# Substitutions in a nanobody against a helix-turn-helix domain-containing protein

The target, a helix-turn-helix domain-containing protein: MTTHYRRHHRSPKDELLPLTVVLDELGITRASWYRWRNRGLGPKVHRLPNGHLRVRRSELDSFLREMEES

The starting nanobody, numbered sequentially along its chain: EVQLVESGGGLVQPGGSLTLSCAASGSLSSMRLLAWYRQAPGKKRELVAEIFGSKLYYYMDSVKGRFTISRDNAKNSVYLQMNSLRAEDTAVYYCAAMGRWLSSGGQTHWGQGTLVTVSS

Folding the sequences together gives this model.
Amino acid sequence: MTTHYRRHHRSPKDELLPLTVVLDELGITRASWYRWRNRGLGPKVHRLPNGHLRVRRSELDSFLREMEES
Amino acid sequence: EVQLVESGGGLVQPGGSLTLSCAASGSLSSMRLLAWYRQAPGKKRELVAEIFGSKLYYYMDSVKGRFTISRDNAKNSVYLQMNSLRAEDTAVYYCAAMGRWLSSGGQTHWGQGTLVTVSS
């Protein structure tokens, strides 16, 4: 009857963002990023087998919301 | 665009205290990363302290416990409280701001600097 039912079954994937995108969206330098990681701070990261770092869209957005709370 | 002006530098004895201030001409509430850097003669500019948003702080090891960065969005200012000053803290101190307010991925805005001299 409705396209709504089909849309319910097709949840969008939570995108894995490369570090360059993450830095641009945060508005920070790579140096700041690694300083934070050395102290266990920042959004959760996922490390690929090749060593590259990824951050899920939802995790980045959650981190930004937390940091903008006063 | 944001213009930053530092103040509060001066001559102080070892063990003394100073408060540096940085006034912004634009809204700092849209600047997520605020920082103080310093540059001593003949040395590279180095990060002293930074604050991201309202909650994430960093201090270089040599100033931790002695310096405190803070922001006051109502006064459109960022501060560096400097206690227990040492000769090694002598430098020109710079305020810096970065953020997404232009959706440009973080153009850094710098102040002109304020000199702190710690005589020993």
């Amino acid at each position: 009857m409705t396209t709504h039912y089909r849309r319910h079954h097709r949840s969008p994937k939570d995108e894995l963002l490369p570090l360059t995108v993450v830095l641009d969206e945060l508005g920070i330098t790579r140096a700041s990023w690694y300083r934070w990681r050395n102290r266990g701070l920042g959004p959760k990261v996922h490390r690929l087998p090749n060593g590259h770092l990824r951050v899920r869209r939802s995790e980045l957005d959650s981190f930004l919301r937390e940091m903008e709370e006063s | 665009e944001v213009q930053l002006v530092e103040s509060g530098g001066g001559l102080v004895q070892p063990g003394g205290s100073l408060t540096l201030s940085c006034a912004a001409s634009g809204s700092l509430s849209s600047m997520r990363l605020l920082a103080w850097y310093r540059q001593a003669p003949g040395k590279k500019r180095e990060l002293v302290a930074e604050i991201f948003g309202s909650k994430l702080y960093y201090y270089m090891d040599s100033v931790k416990g002695r310096f405190t960065i803070s922001r006051d969005n109502a006064k459109n200012s960022v501060y560096l409280q400097m206690n227990s000053l040492r000769a090694e803290d002598t430098a020109v101190y710079y305020c810096a701001a970065m953020g997404r307010w232009l959706s440009s991925g973080g153009q850094t805005h710098w102040g002109q600097g304020t000199l702190v001299t710690v005589s020993s």

All structures and changes in binding here are predicted, not measured.

## L to I at position 33, G to P at 53

Binder L33, in CDR1, rests against target I28, while G53, in CDR2, grazes target M67. Tighter or looser binding after these substitutions?

Result: Predicted to be far looser, so the starting design stays. No reliable complex emerges to explain why, though proline may restrict the CDR2 backbone.

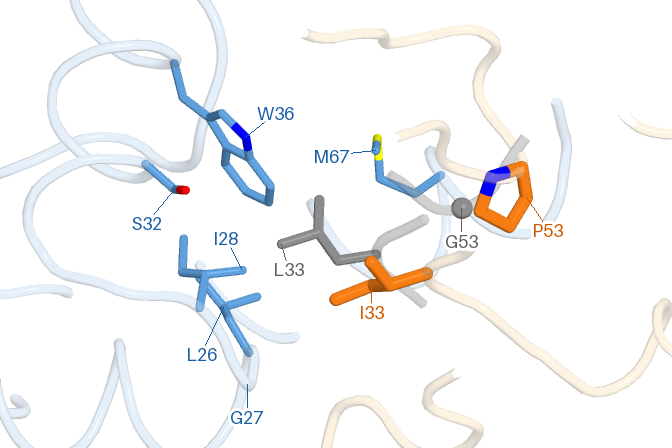
L to I at position 33 and G to P at 53 near target I28 and M67, with old side chains gray, new ones orange and target residues blue. These views use one predicted model apiece and draw its polar contacts as dashes; only those that persist from model to model count as bonds in the text.

## R to Y at position 32, E to N at 50

In CDR1, R32 hydrogen-bonds to the target's E25 backbone, touches its L64 and pairs with its E68. In CDR2, E50 hydrogen-bonds to target S32 and W36 and salt-bridges target R35. Is a colleague right to expect weaker binding?

Result: Yes, predicted binding is much weaker, with no dependable pose. Removing both complementary charges may be responsible.

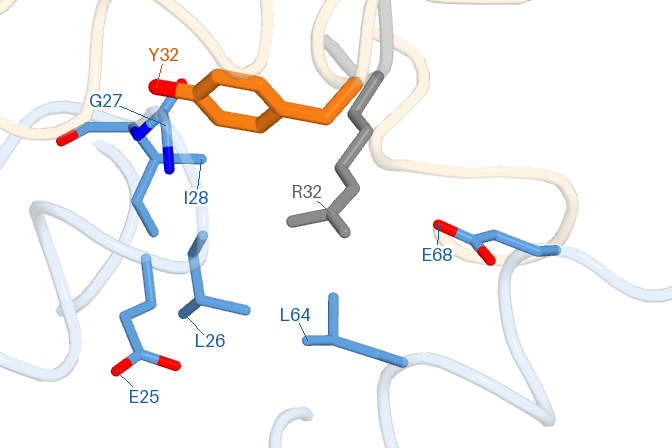
R to Y at position 32, overlaid on the earlier pose near target E25, L64 and E68.

## W to G at position 101, G to K at 105

Neither original CDR3 residue touches the target steadily. What happens to binding?

Result: Predicted binding increases, making this mutant the best design so far. G101 only brushes target D24 and K105 finds no steady partner, so contacts leave the gain unexplained.

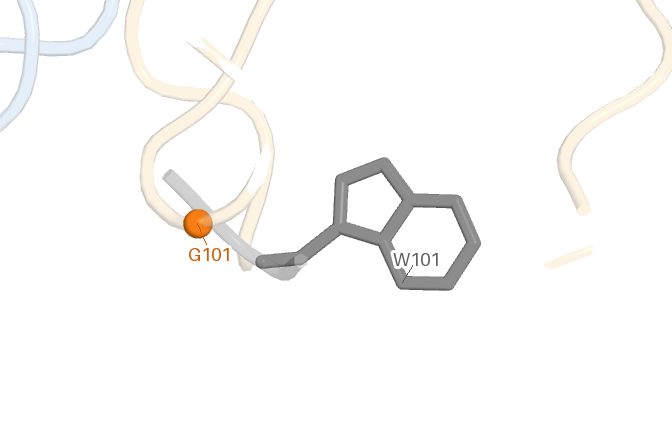
W to G at position 101, with the old binder overlaid on the new pose.

## R to G at position 32, F to D at 52, L to N at 56, M to F at 98

CDR2 residues F52 and L56 share target W36, F63 and M67. R32 pairs with target E68, and M98, in CDR3, lies along target G27 to T29. Tighter or looser?

Result: Far looser in the prediction, which cannot place the binder reliably. Polar side chains probably suit the hydrophobic patch poorly, though no substitution is tested alone.

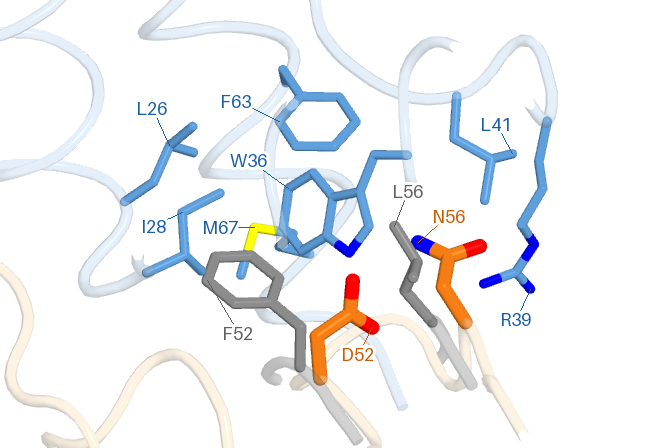
F to D at position 52 and L to N at 56 near target W36, F63 and M67.

## L to N at position 33, F to V at 52, Y to D at 57, M to V at 98

Binder L33, F52 and M98 surround target I28, and the backbone of Y57, in CDR2, hydrogen-bonds to target R39. Does this mutant bind more poorly than the best design so far?

Result: Yes, modelled binding is weaker. N33 adds a hydrogen bond to target S32, but V52 misses target L26, F63 and L64, D57 disengages and V98 keeps only target T29. Reduced hydrophobic coverage is a plausible cause.

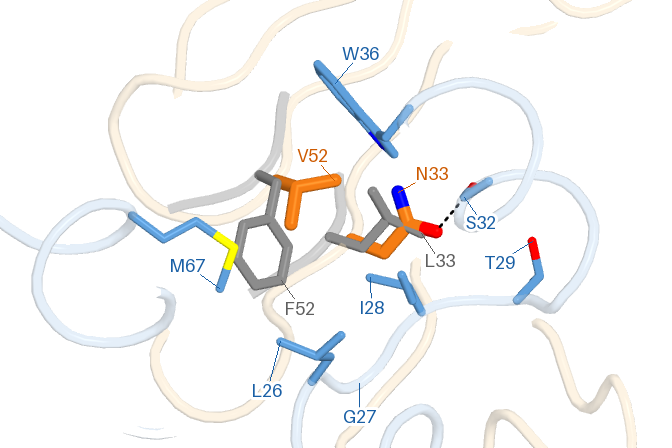
F to V at position 52 and L to N at 33 near target I28, S32 and W36.

## R to V at position 32, L to S at 33, R to T at 100, S to H at 104

Binder R32 and R100 (CDR3) contact target E25, L33 meets target I28, and the backbone of S104 (CDR3) hydrogen-bonds to target D24. How does binding respond?

Result: Computed binding drops sharply, without a trustworthy pose. Shorter side chains may no longer reach the target around E25 and I28.

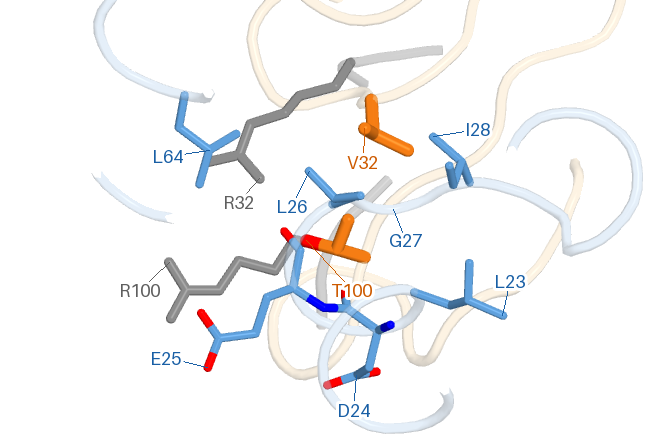
R to V at position 32 and R to T at 100, overlaid on the earlier pose near target D24 and E25.

## R to K at position 32, S to P at 54, R to N at 100, S to P at 104

Binder R32 and R100 touch target E25. S54, in CDR2, and S104 use their backbones to hydrogen-bond to target M67 and D24, respectively. Tighter or looser?

Result: Much looser by prediction, and the complex is uncertain. Proline has no backbone NH and limits loop shape, which could disrupt those bonds.

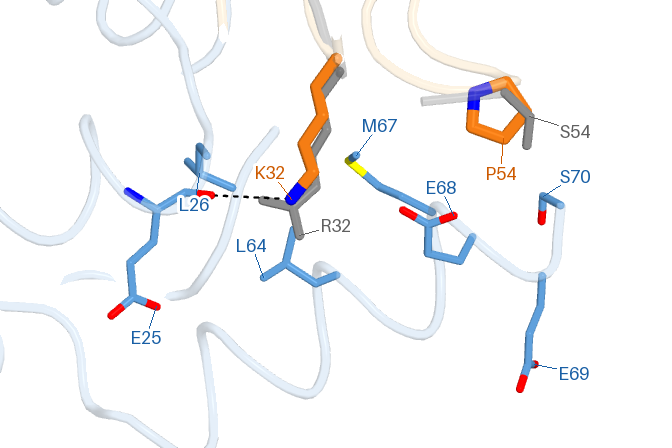
S to P at position 54 and R to K at 32 near target E25, M67 and E68.

## Y to V at position 58

In CDR2, Y58 leans on target R35. Would you agree with a colleague who expects weaker binding?

Result: No, predicted binding is far stronger, and this becomes the best design so far. V58 rests against target R39, which loses its hydrogen bond to binder Y57. A compact side chain may fit beside these arginines more easily than a ring.

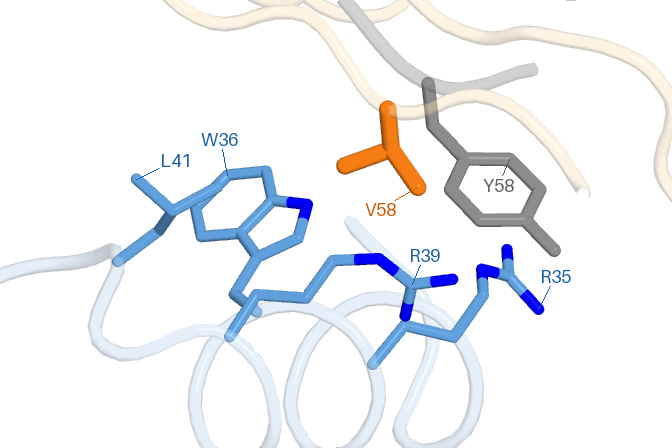
Y to V at position 58 near target R35 and R39.

## E to Y at position 50, R to T at 100

Binder E50 engages target S32, R35 and W36, while R100 touches target E25. What happens to binding?

Result: It is predicted to decrease. Y50 keeps both hydrogen bonds but loses the salt bridge to target R35, and T100 only skims target L26 and G27. Neighbouring contacts also shift. The lost charge pair may matter, but its effect is not isolated.

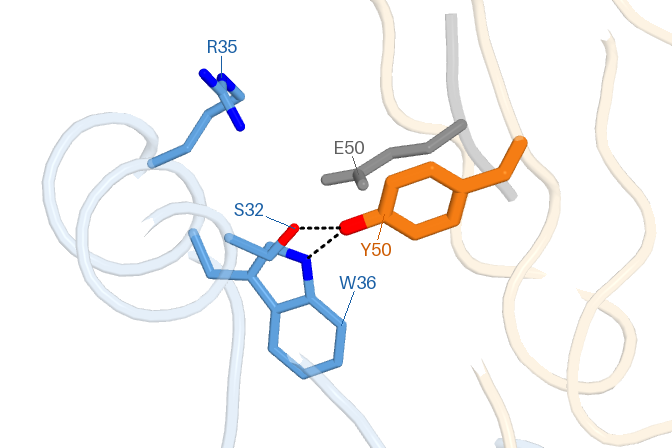
E to Y at position 50 near target S32, R35 and W36.

## R to Q at position 32, L to Y at 33, L to F at 56, R to T at 100

Both binder arginines contact target E25, L33 touches target I28, and L56 nestles among target W36, L41, F63 and M67. Tighter or looser?

Result: Computed binding is far looser, with no convincing arrangement of the pair. The rings may crowd the interface, and losing positive charge near target glutamates could add to the cost.

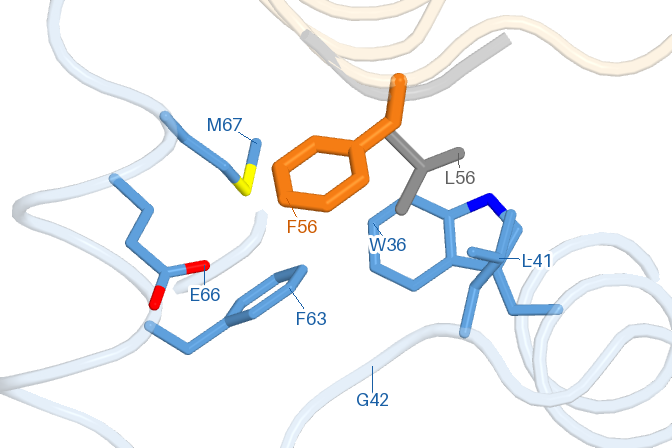
L to F at position 56 near target W36, L41, F63 and M67.

## M to R at position 98

Binder M98 now only grazes target G27 and T29. Is it true that this mutant binds more poorly?

Result: No, predicted binding is comparable, and the best design so far stands. R98 lies along target G27 to T29 and hydrogen-bonds to the G27 backbone. The cost of stripping water from arginine may offset these added contacts.

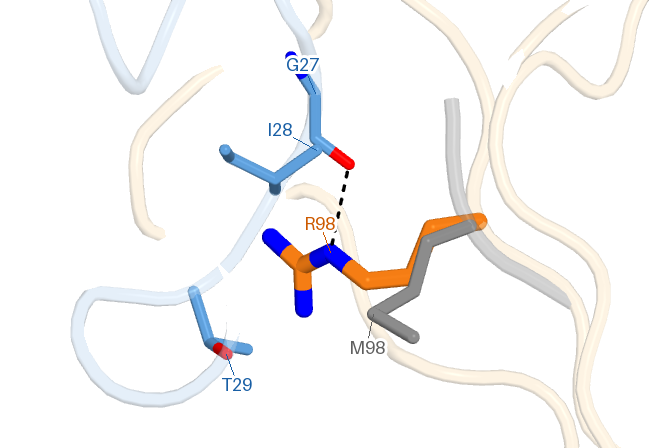
M to R at position 98 near target G27, I28 and T29.

## S to R at position 54, Y to T at 57, M to R at 98, L to G at 102

Binder S54 hydrogen-bonds to the backbones of target M67 and E69. Y57 brushes target L41, M98 skims target G27 and T29, and L102, in CDR3, has no steady partner. How does binding respond?

Result: Modelled binding increases, and all four substitutions carry forward. R54 keeps the bond to target M67, bonds to the target's E68 backbone and reaches its S70. Binder G101 gains a backbone bond to target D24, while R32 loses its salt bridge. T57 and G102 make only glancing contact. Arginine at 54 may suit the target's acidic tail, but credit cannot be assigned; R98 alone makes little difference.

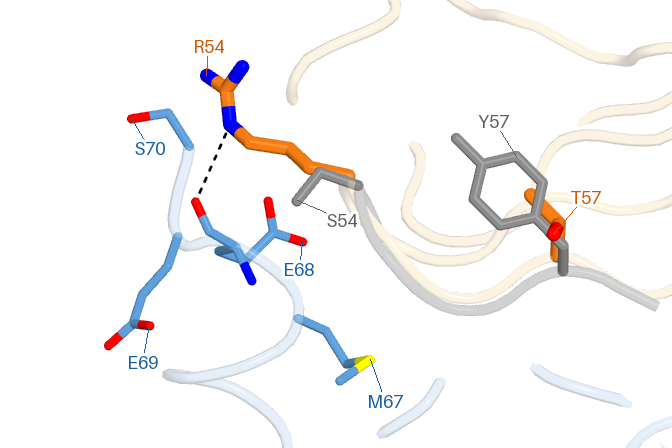
S to R at position 54 and Y to T at 57, with target M67 to S70.

## L to R at position 56, R to P at 98

Binder L56 occupies the hydrophobic patch, and R98 hydrogen-bonds to target G27. Tighter or looser?

Result: Far looser, the prediction says. R56 bonds to target S70 but leaves target F63, P98 retains only faint contact, and binder K64 approaches the like-charged target R39. Charge in the patch and a stiffened CDR3 could both hurt.

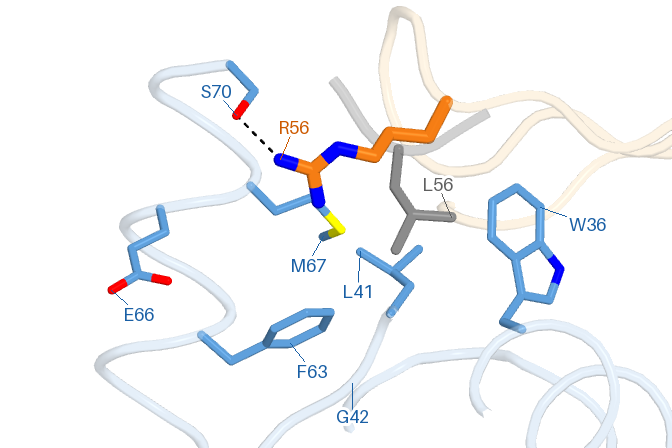
L to R at position 56 near target W36, F63 and S70.

## R to W at position 32, R to N at 54, L to F at 56, T to I at 57

Binder R32 bonds to target E25, R54 lies against target E68 and S70, L56 fills the patch, and T57 grazes target L41. Is a colleague right to suspect poorer binding?

Result: Yes, computed binding is much poorer. W32 loses the hydrogen bond, N54 keeps its backbone bonds but not its packing, and I57 disengages. F56 keeps leucine's partners. The losses, perhaps with crowding, appear to outweigh a new salt bridge from binder D61 to target R39.

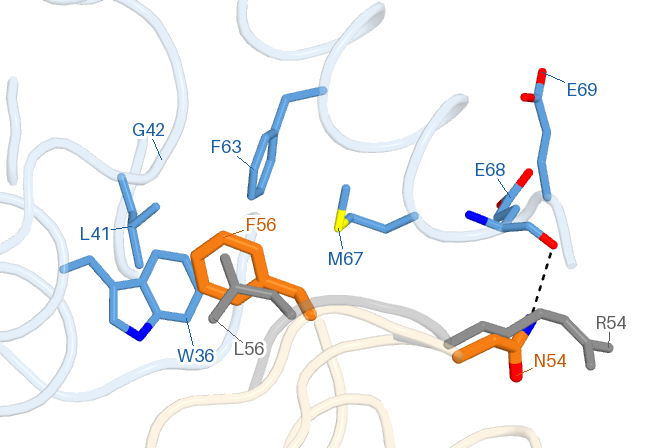
L to F at position 56 and R to N at 54 near target W36, M67 and E68.

## K to R at position 55, S to P at 103

K55, in CDR2, rests on target M67, and S103, in CDR3, brushes target D24. What happens to binding?

Result: Predicted binding stays about level, and neither substitution is kept. R55 shifts to target E66, P103 has no steady partner, and binder G101 loses a backbone bond as Y59 gains one. These positions seem tolerant.

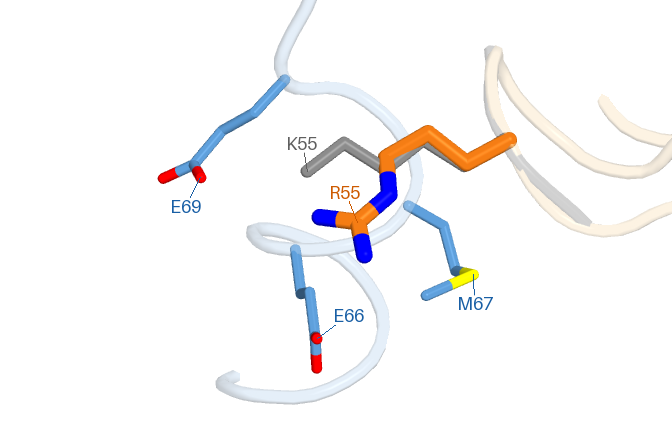
K to R at position 55 near target E66, M67 and E69.

## R to M at position 54, L to V at 56, R to L at 98, S to Y at 104

Binder R54, R98 and S104 hydrogen-bond to target E68, G27 and D24, respectively, while L56 sits in the patch. Tighter or looser?

Result: Predicted to be far looser. All three bonds disappear, and V56 falls short of target L41. Gains elsewhere, including a salt bridge from binder K105 to target D24, apparently cannot compensate.

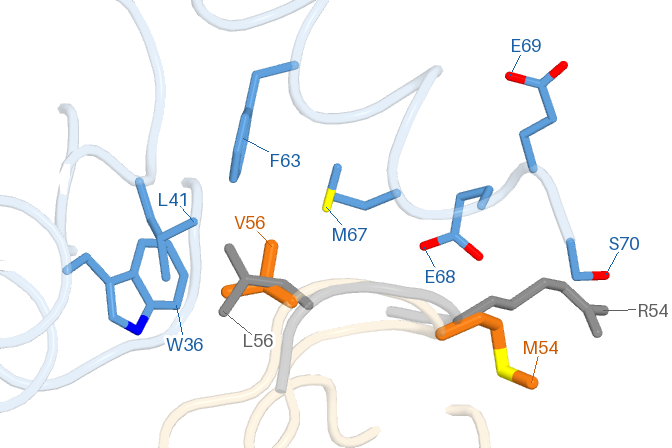
L to V at position 56 and R to M at 54 near target L41, M67 and E68.

## What the predictions favor

The best design overall carries R54, T57, V58, R98, G101, G102 and K105, and is predicted to bind far better than the start: EVQLVESGGGLVQPGGSLTLSCAASGSLSSMRLLAWYRQAPGKKRELVAEIFGRKLTVYMDSVKGRFTISRDNAKNSVYLQMNSLRAEDTAVYYCAARGRGGSSKGQTHWGQGTLVTVSS

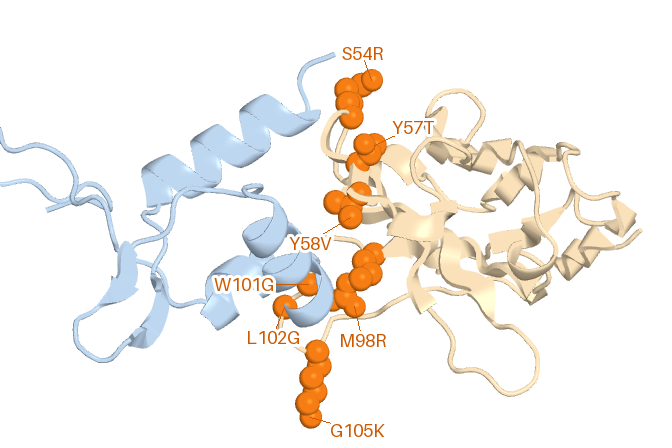
The final complex, with the target pale blue, the binder pale orange and side chains that differ from the start as orange spheres.

The predictions favor a hydrophobic CDR2 centre, with aromatic F52 and medium-sized L56 covering target W36, F63 and M67, supported by binder L33 on target I28. Beside target R35 and R39, they prefer compact valine to tyrosine at position 58, the only gain traced to a single substitution.

Around that centre, they favor acidic E50 facing target R35, arginines at 32 and 54 reaching the target backbone, and a CDR3 backbone that bonds to target D24. Position 98 accepts methionine or arginine.

They argue against replacing binder R32 or L33, removing the charge at 50, shrinking F52, changing the size or polarity of L56, or placing proline at 53, 54, 98 or 104. Each warning comes from combined substitutions, so individual blame remains an inference.